# A helical minibinder against a phage protein

The starting design is a 94-residue minibinder that lays its first two helices against the target, a phage protein.

Target sequence: MAELKNTITSVESTVKVTSKIKESTNLEGTVDIEKDGMKQTVLTISCNLTQNTVANVQTYPTNPNNMQLFFDNQEAAEAEVEKFRKIAKEKGKGLNCFVF

Starting design: SEMARAFLEGEAAARTEEDRLDFAEFVTRQLRRNFGASEANRRKIDELDRRLRRAIREGDEDLRRIIAEGLADRLEPNPDVPEAELRAFVEAVN

Predicted starting complex, target first:
Amino acid sequence: MAELKNTITSVESTVKVTSKIKESTNLEGTVDIEKDGMKQTVLTISCNLTQNTVANVQTYPTNPNNMQLFFDNQEAAEAEVEKFRKIAKEKGKGLNCFVF
Amino acid sequence: SEMARAFLEGEAAARTEEDRLDFAEFVTRQLRRNFGASEANRRKIDELDRRLRRAIREGDEDLRRIIAEGLADRLEPNPDVPEAELRAFVEAVN
């Protein structure tokens, strides 16, 4: 009396397991100025490089109390930022990341 | 699309010759990644790469025109590239 369906169903299911990998690297640096035997950090520099993206090198003042030290030595400090940018650009090539 | 957004952002940011050369390298690597399974596409991308670098060194500021002209013929996408990504990139360039 029980209704039994003889269902031999070997449903060949298609299972697709995939993954995505997206590489990311964070670069950080500082610009230090030594005057009269005292070294002070005037800038923090950062760049987050993510695969297949565009990234910007960012700079932040470290301490408002030493901003005049930065301004008095601005050309040299900016040259150090440019060195960081070149390093970031080289790392970006390995990640297909355009750095500016 | 990711590629189209990166193209537009990078084009706007690339102002010096160095940045423009880096941007051109970025564009051609993206194209090779997405369309480079086809030998015909690889040849088109290589020619575009040469033309972009030459134009940048000669001071031509209109990189979008050069890319659009180099892509005037349809590229066959790699098997793994969604058609929507290809179309979005072509529209961003034009």

On the binder's first helix, Glu2 forms a salt bridge with target Lys22, Glu9 rests on target Val54, and Ala13 on target Phe100. Binder Ala14, in the following loop, joins Asp22, Phe23 and Phe26 of the second helix around Phe98, on a target strand. Binder Asp19 and Asp22 both pair with target Lys89, while binder Phe26, Arg29 and Gln30 meet Asn96 in a target loop.

Every structure and binding outcome here is a computed prediction, with no measurement behind it. Each design carries one mutation and is compared with the parent, the best design so far.

## Charged side chains facing the target's lysines

Problem: Would D22T give a better predicted binder than the starting design?

Solution: No, a worse one. Binder Asp22 pairs with Lys89 on a target helix and also lies against target Phe98. Threonine has no charge for that salt bridge, which may be why the design finds no reliable placement.

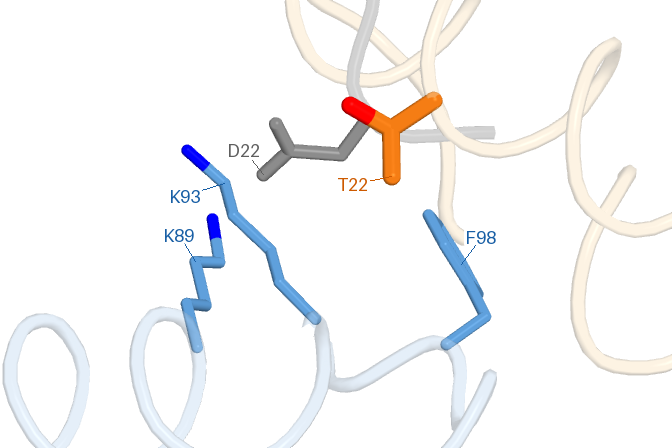
D22T near target Lys89, Lys93 and Phe98, with the old side chain in gray, the new one in orange and target residues in blue. Throughout, dashed lines are the polar contacts of just the one model drawn; only those that persist from model to model count as bonds in the text.

Problem: Is D19T expected to strengthen the binder's grip?

Solution: No, the predicted grip weakens. Binder Asp19 also forms a salt bridge with target Lys89, and with threonine the binding arrangement becomes uncertain. Threonine branches close to the backbone, so its hydroxyl may not reach the lysine.

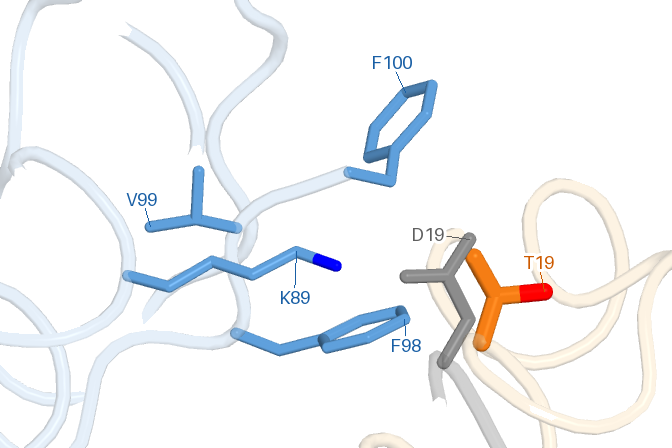
D19T with target Lys89, Phe98, Val99 and Phe100.

Problem: Does E2T reduce the predicted hold on the target?

Solution: Yes, the modelled hold is reduced. Binder Glu2 pairs with Lys22 in a target loop. The threonine design has no dependable pose, plausibly because a neutral residue loses the attraction to that lysine.

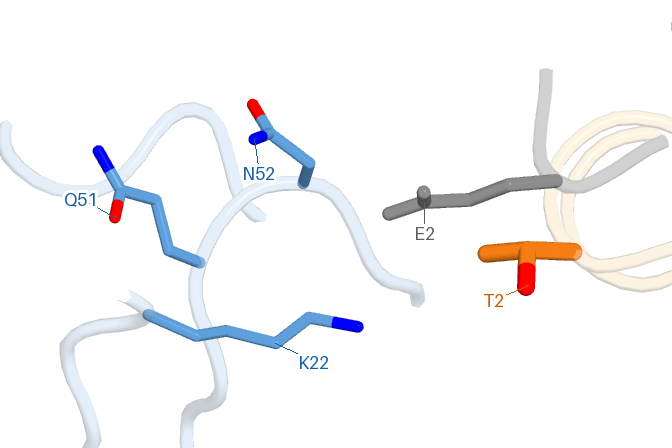
E2T with target Lys22, Gln51 and Asn52.

Problem: Is E25R predicted to be stronger, weaker or unchanged?

Solution: Essentially unchanged. Glu25, on the binder's second helix, only grazes target Lys93, and arginine makes no lasting contact, so the charge reversal probably has little to disrupt. Binder Phe26 gains packing on target Thr53 and Val54 without evident benefit. The parent stays.

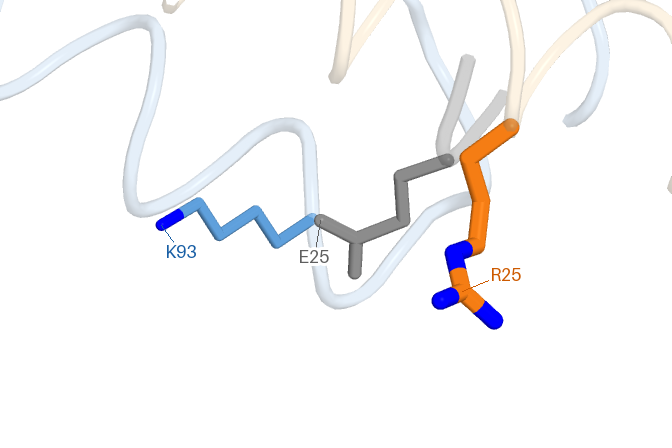
E25R beside target Lys93.

Problem: Would D22E make a better binder in the predictions?

Solution: No, it is predicted to be worse. Glutamate keeps the charge but adds a methylene group, and no convincing complex emerges. Since threonine also fares poorly, aspartate seems to supply both the charge and the length needed to meet target Lys89 while lying against target Phe98.

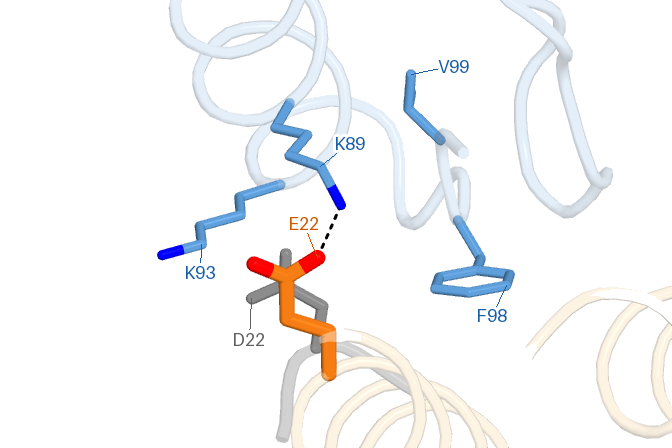
D22E with target Lys89, Lys93, Phe98 and Val99.

## The aromatic patch and the helix beyond it

Problem: Would F23V tighten the modelled grip?

Solution: No, the grip is predicted to loosen. Binder Phe23 packs against the ring of target Phe98, whereas the valine design cannot be placed with confidence. A small, branched side chain probably cannot replace the broad face of an aromatic ring.

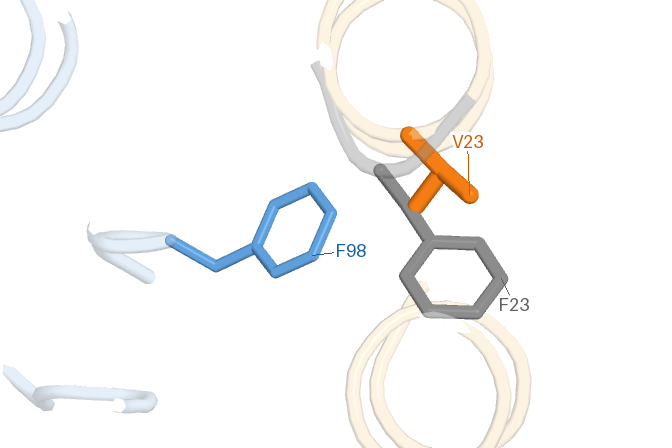
F23V beside target Phe98.

Problem: Does F26L lessen the computed hold?

Solution: Yes, the predicted hold lessens. Binder Phe26 lies across target Asn96 and Phe98, where a loop runs into a strand. Leucine is hydrophobic too, but the pose becomes doubtful, suggesting that this surface needs the size or flatness of the ring.

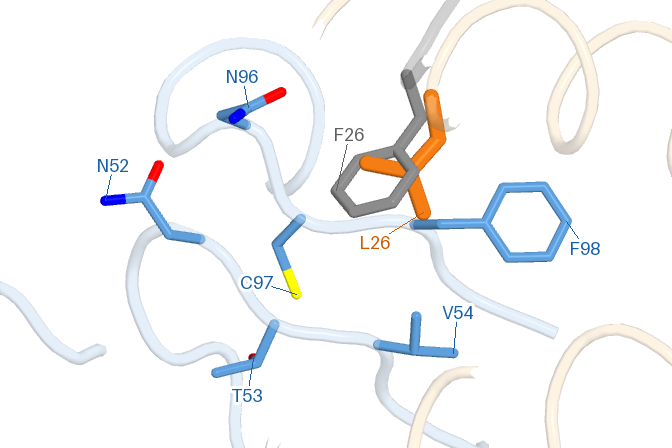
F26L with target Asn52, Thr53, Val54, Asn96, Cys97 and Phe98.

Problem: Where does K44L fall in the predictions: stronger, weaker or no change?

Solution: A stronger predicted binder, and K44L is carried forward. Position 44 is on the binder's third helix, and neither lysine nor leucine keeps contact with the target. Binder Phe26 gains packing on target Thr53 and Val54, but it does so with E25R too, so the contacts do not explain the improvement. Leucine might steady the binder's own fold.

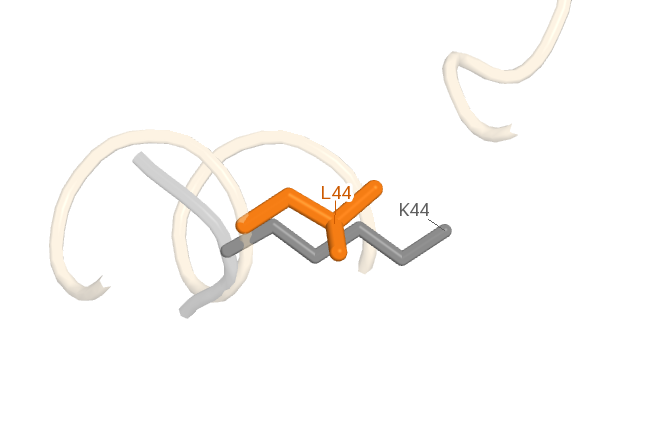
K44L, with no target residue close enough to be drawn.

Problem: Would F26V give a better predicted binder than this new parent?

Solution: No, a far worse one. In the parent, binder Phe26 spreads over target Asn52, Thr53, Val54, Asn96, Cys97 and Phe98. With valine, no trustworthy pose is found. Like leucine, it probably leaves too much of this broad patch uncovered.

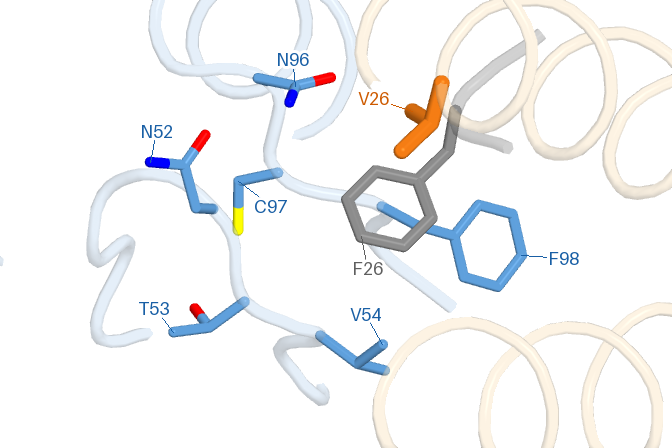
F26V with target Asn52, Thr53, Val54, Asn96, Cys97 and Phe98.

Problem: Is F23L expected to strengthen the grip?

Solution: No, predicted binding is much weaker. The packing of binder Phe23 on target Phe98 gives way to an unresolved arrangement. Leucine is larger than valine and suits a helix better, yet it is no substitute either, which points to a need for the ring itself.

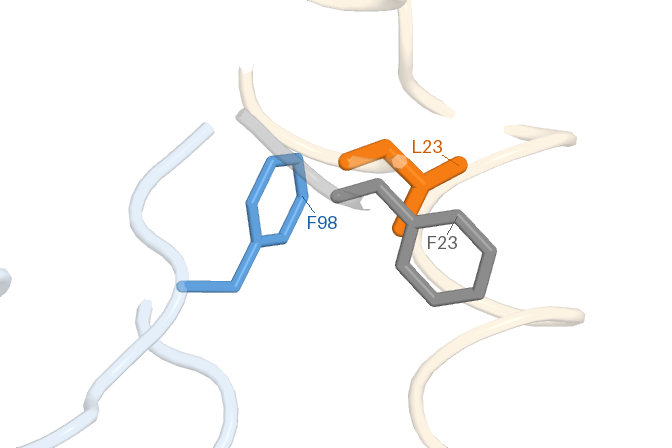
F23L beside target Phe98.

## Around the target's strands

Problem: Does E9V reduce the predicted hold?

Solution: Yes, the computed hold is weaker. Binder Glu9 packs on Val54 in a target strand, so a hydrophobic replacement might seem natural, but the valine design has no reliable pose. Glutamate's longer chain may be needed to reach across, or valine may unsettle the first helix.

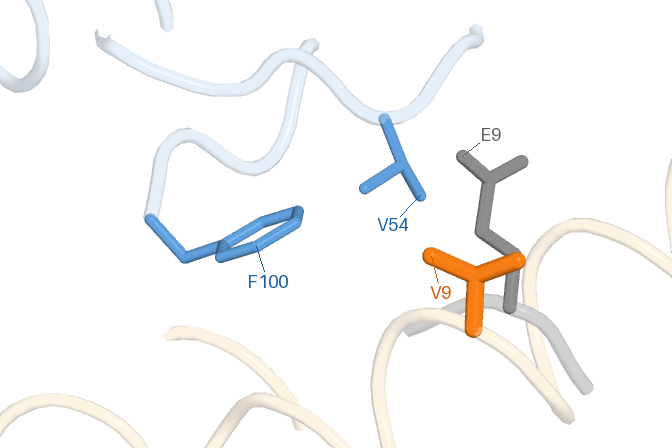
E9V with target Val54 and Phe100.

Problem: Does D19N count as a stronger predicted binder, a weaker one or neither?

Solution: Stronger in the prediction, so D19N joins K44L in the parent. The salt bridge to target Lys89 becomes a hydrogen bond, and binder Asn19 also packs on target Phe98. Elsewhere, binder Gln30 gains a hydrogen bond to the backbone of target Asn52, while binder Ala14 leaves target Phe98 and binder Phe26 leaves target Cys97. Unlike threonine, asparagine keeps the shape and reach of aspartate, and its neutral amide may sit more comfortably beside an aromatic ring.

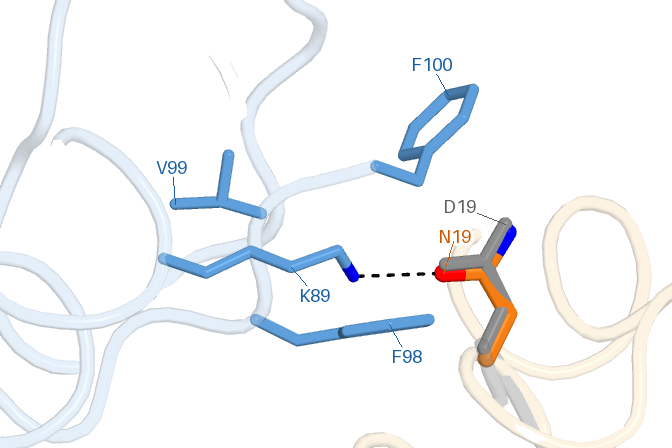
D19N with target Lys89, Phe98, Val99 and Phe100.

Problem: Would F23M improve on the parent as a predicted binder?

Solution: No, it comes out far worse. Methionine is long and flexible, but where binder Phe23 rests on target Phe98, this design yields no credible placement. Together with valine and leucine, it suggests that hydrophobicity alone cannot replace ring-to-ring packing.

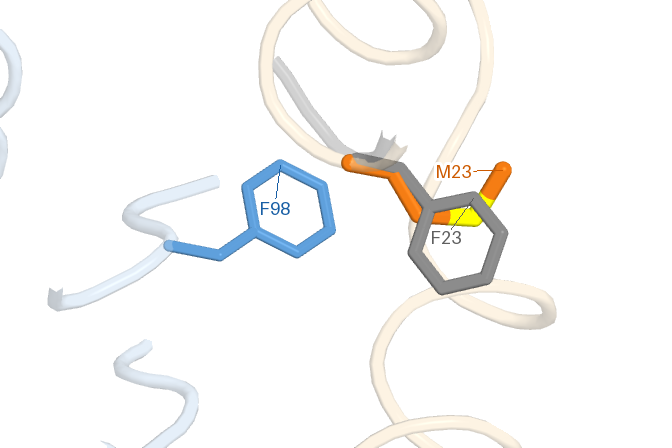
F23M beside target Phe98, with the variant laid onto the parent's pose.

## The target's loops and the binder's outlying positions

Problem: Would Q30T strengthen the modelled grip?

Solution: Yes, predicted binding strengthens, and Q30T is kept. In the parent, binder Gln30 hydrogen-bonds to the backbone of target Asn52, whereas Thr30 bonds to target Asn96. Binder Ala14 returns to target Phe98, and binder Asn19 shifts its packing from target Phe98 to Phe100. Binder Phe26 regains target Cys97 while leaving Thr53 and Val54. The shorter polar side chain may let the second helix settle better against the Asn96 loop.

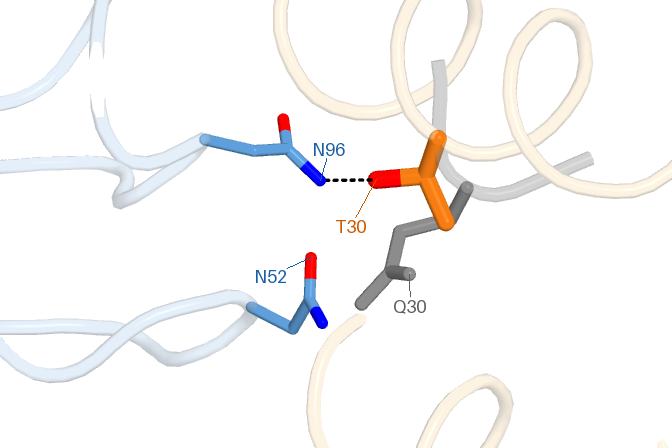
Q30T with target Asn52 and Asn96.

Problem: Does D46E weaken the predicted hold?

Solution: No, the modelled hold is about the same, and the parent stays. Neither aspartate nor glutamate at this site on the binder's third helix makes a steady target contact, so the extra length probably has little to affect.

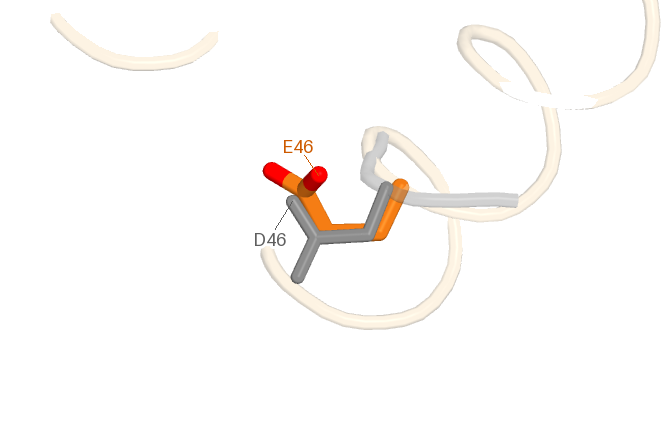
D46E, with no target residue near enough to show.

Problem: Is E2D stronger, weaker or unchanged in the predictions?

Solution: About unchanged, and it is not adopted. Binder Glu2 forms a salt bridge with target Lys22, which the shorter aspartate only brushes. Given the poorer result with threonine, a nearby negative charge may matter more than a close pairing.

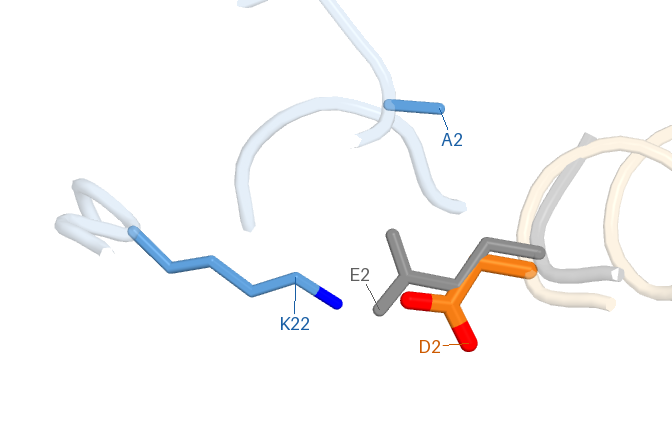
E2D with target Ala2 and Lys22.

Problem: Would R74E give a better predicted binder?

Solution: No, a roughly equivalent one, so the parent stands. Position 74 lies on the binder's fourth helix, where neither residue stays in touch with the target. That likely explains why reversing the charge matters so little.

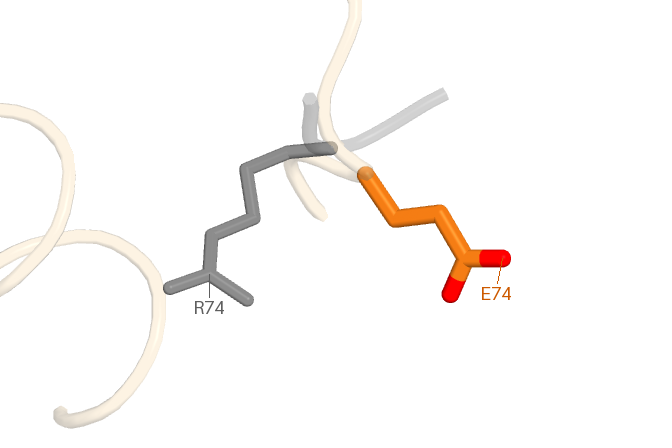
R74E, with no target residue within drawing range.

## What this target wants from a binder

The best design overall carries D19N, Q30T and K44L. It is predicted to bind far better than the starting design, and its interface is modelled with confidence.

Final design: SEMARAFLEGEAAARTEENRLDFAEFVTRTLRRNFGASEANRRLIDELDRRLRRAIREGDEDLRRIIAEGLADRLEPNPDVPEAELRAFVEAVN

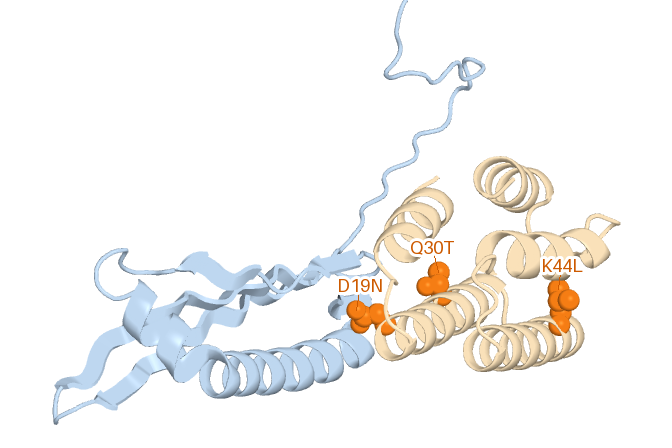
The whole final complex, with the target in pale blue, the binder in pale orange and side chains that differ from the start as orange spheres.

The predictions favor an interface built on the binder's second helix. They call for phenylalanine at binder positions 23 and 26, both against target Phe98, with Phe26 also covering target Asn52, Asn96 and Cys97. At target Lys89, they favor a short, charged aspartate at binder position 22 and a neutral asparagine at 19. At target Asn96, they prefer a small hydrogen-bonding threonine at binder position 30, alongside binder Arg29 and Arg33.

On the first helix, they favor an acidic residue at position 2 near target Lys22, and glutamate over valine at position 9 against target Val54. Away from the interface, leucine beats lysine at binder position 44, while the mutations tried at 25, 46 and 74 make little difference.

The changes the predictions warn against are aliphatic replacements for either of those phenylalanines, a longer acid at binder position 22, and threonine at 2, 19 or 22.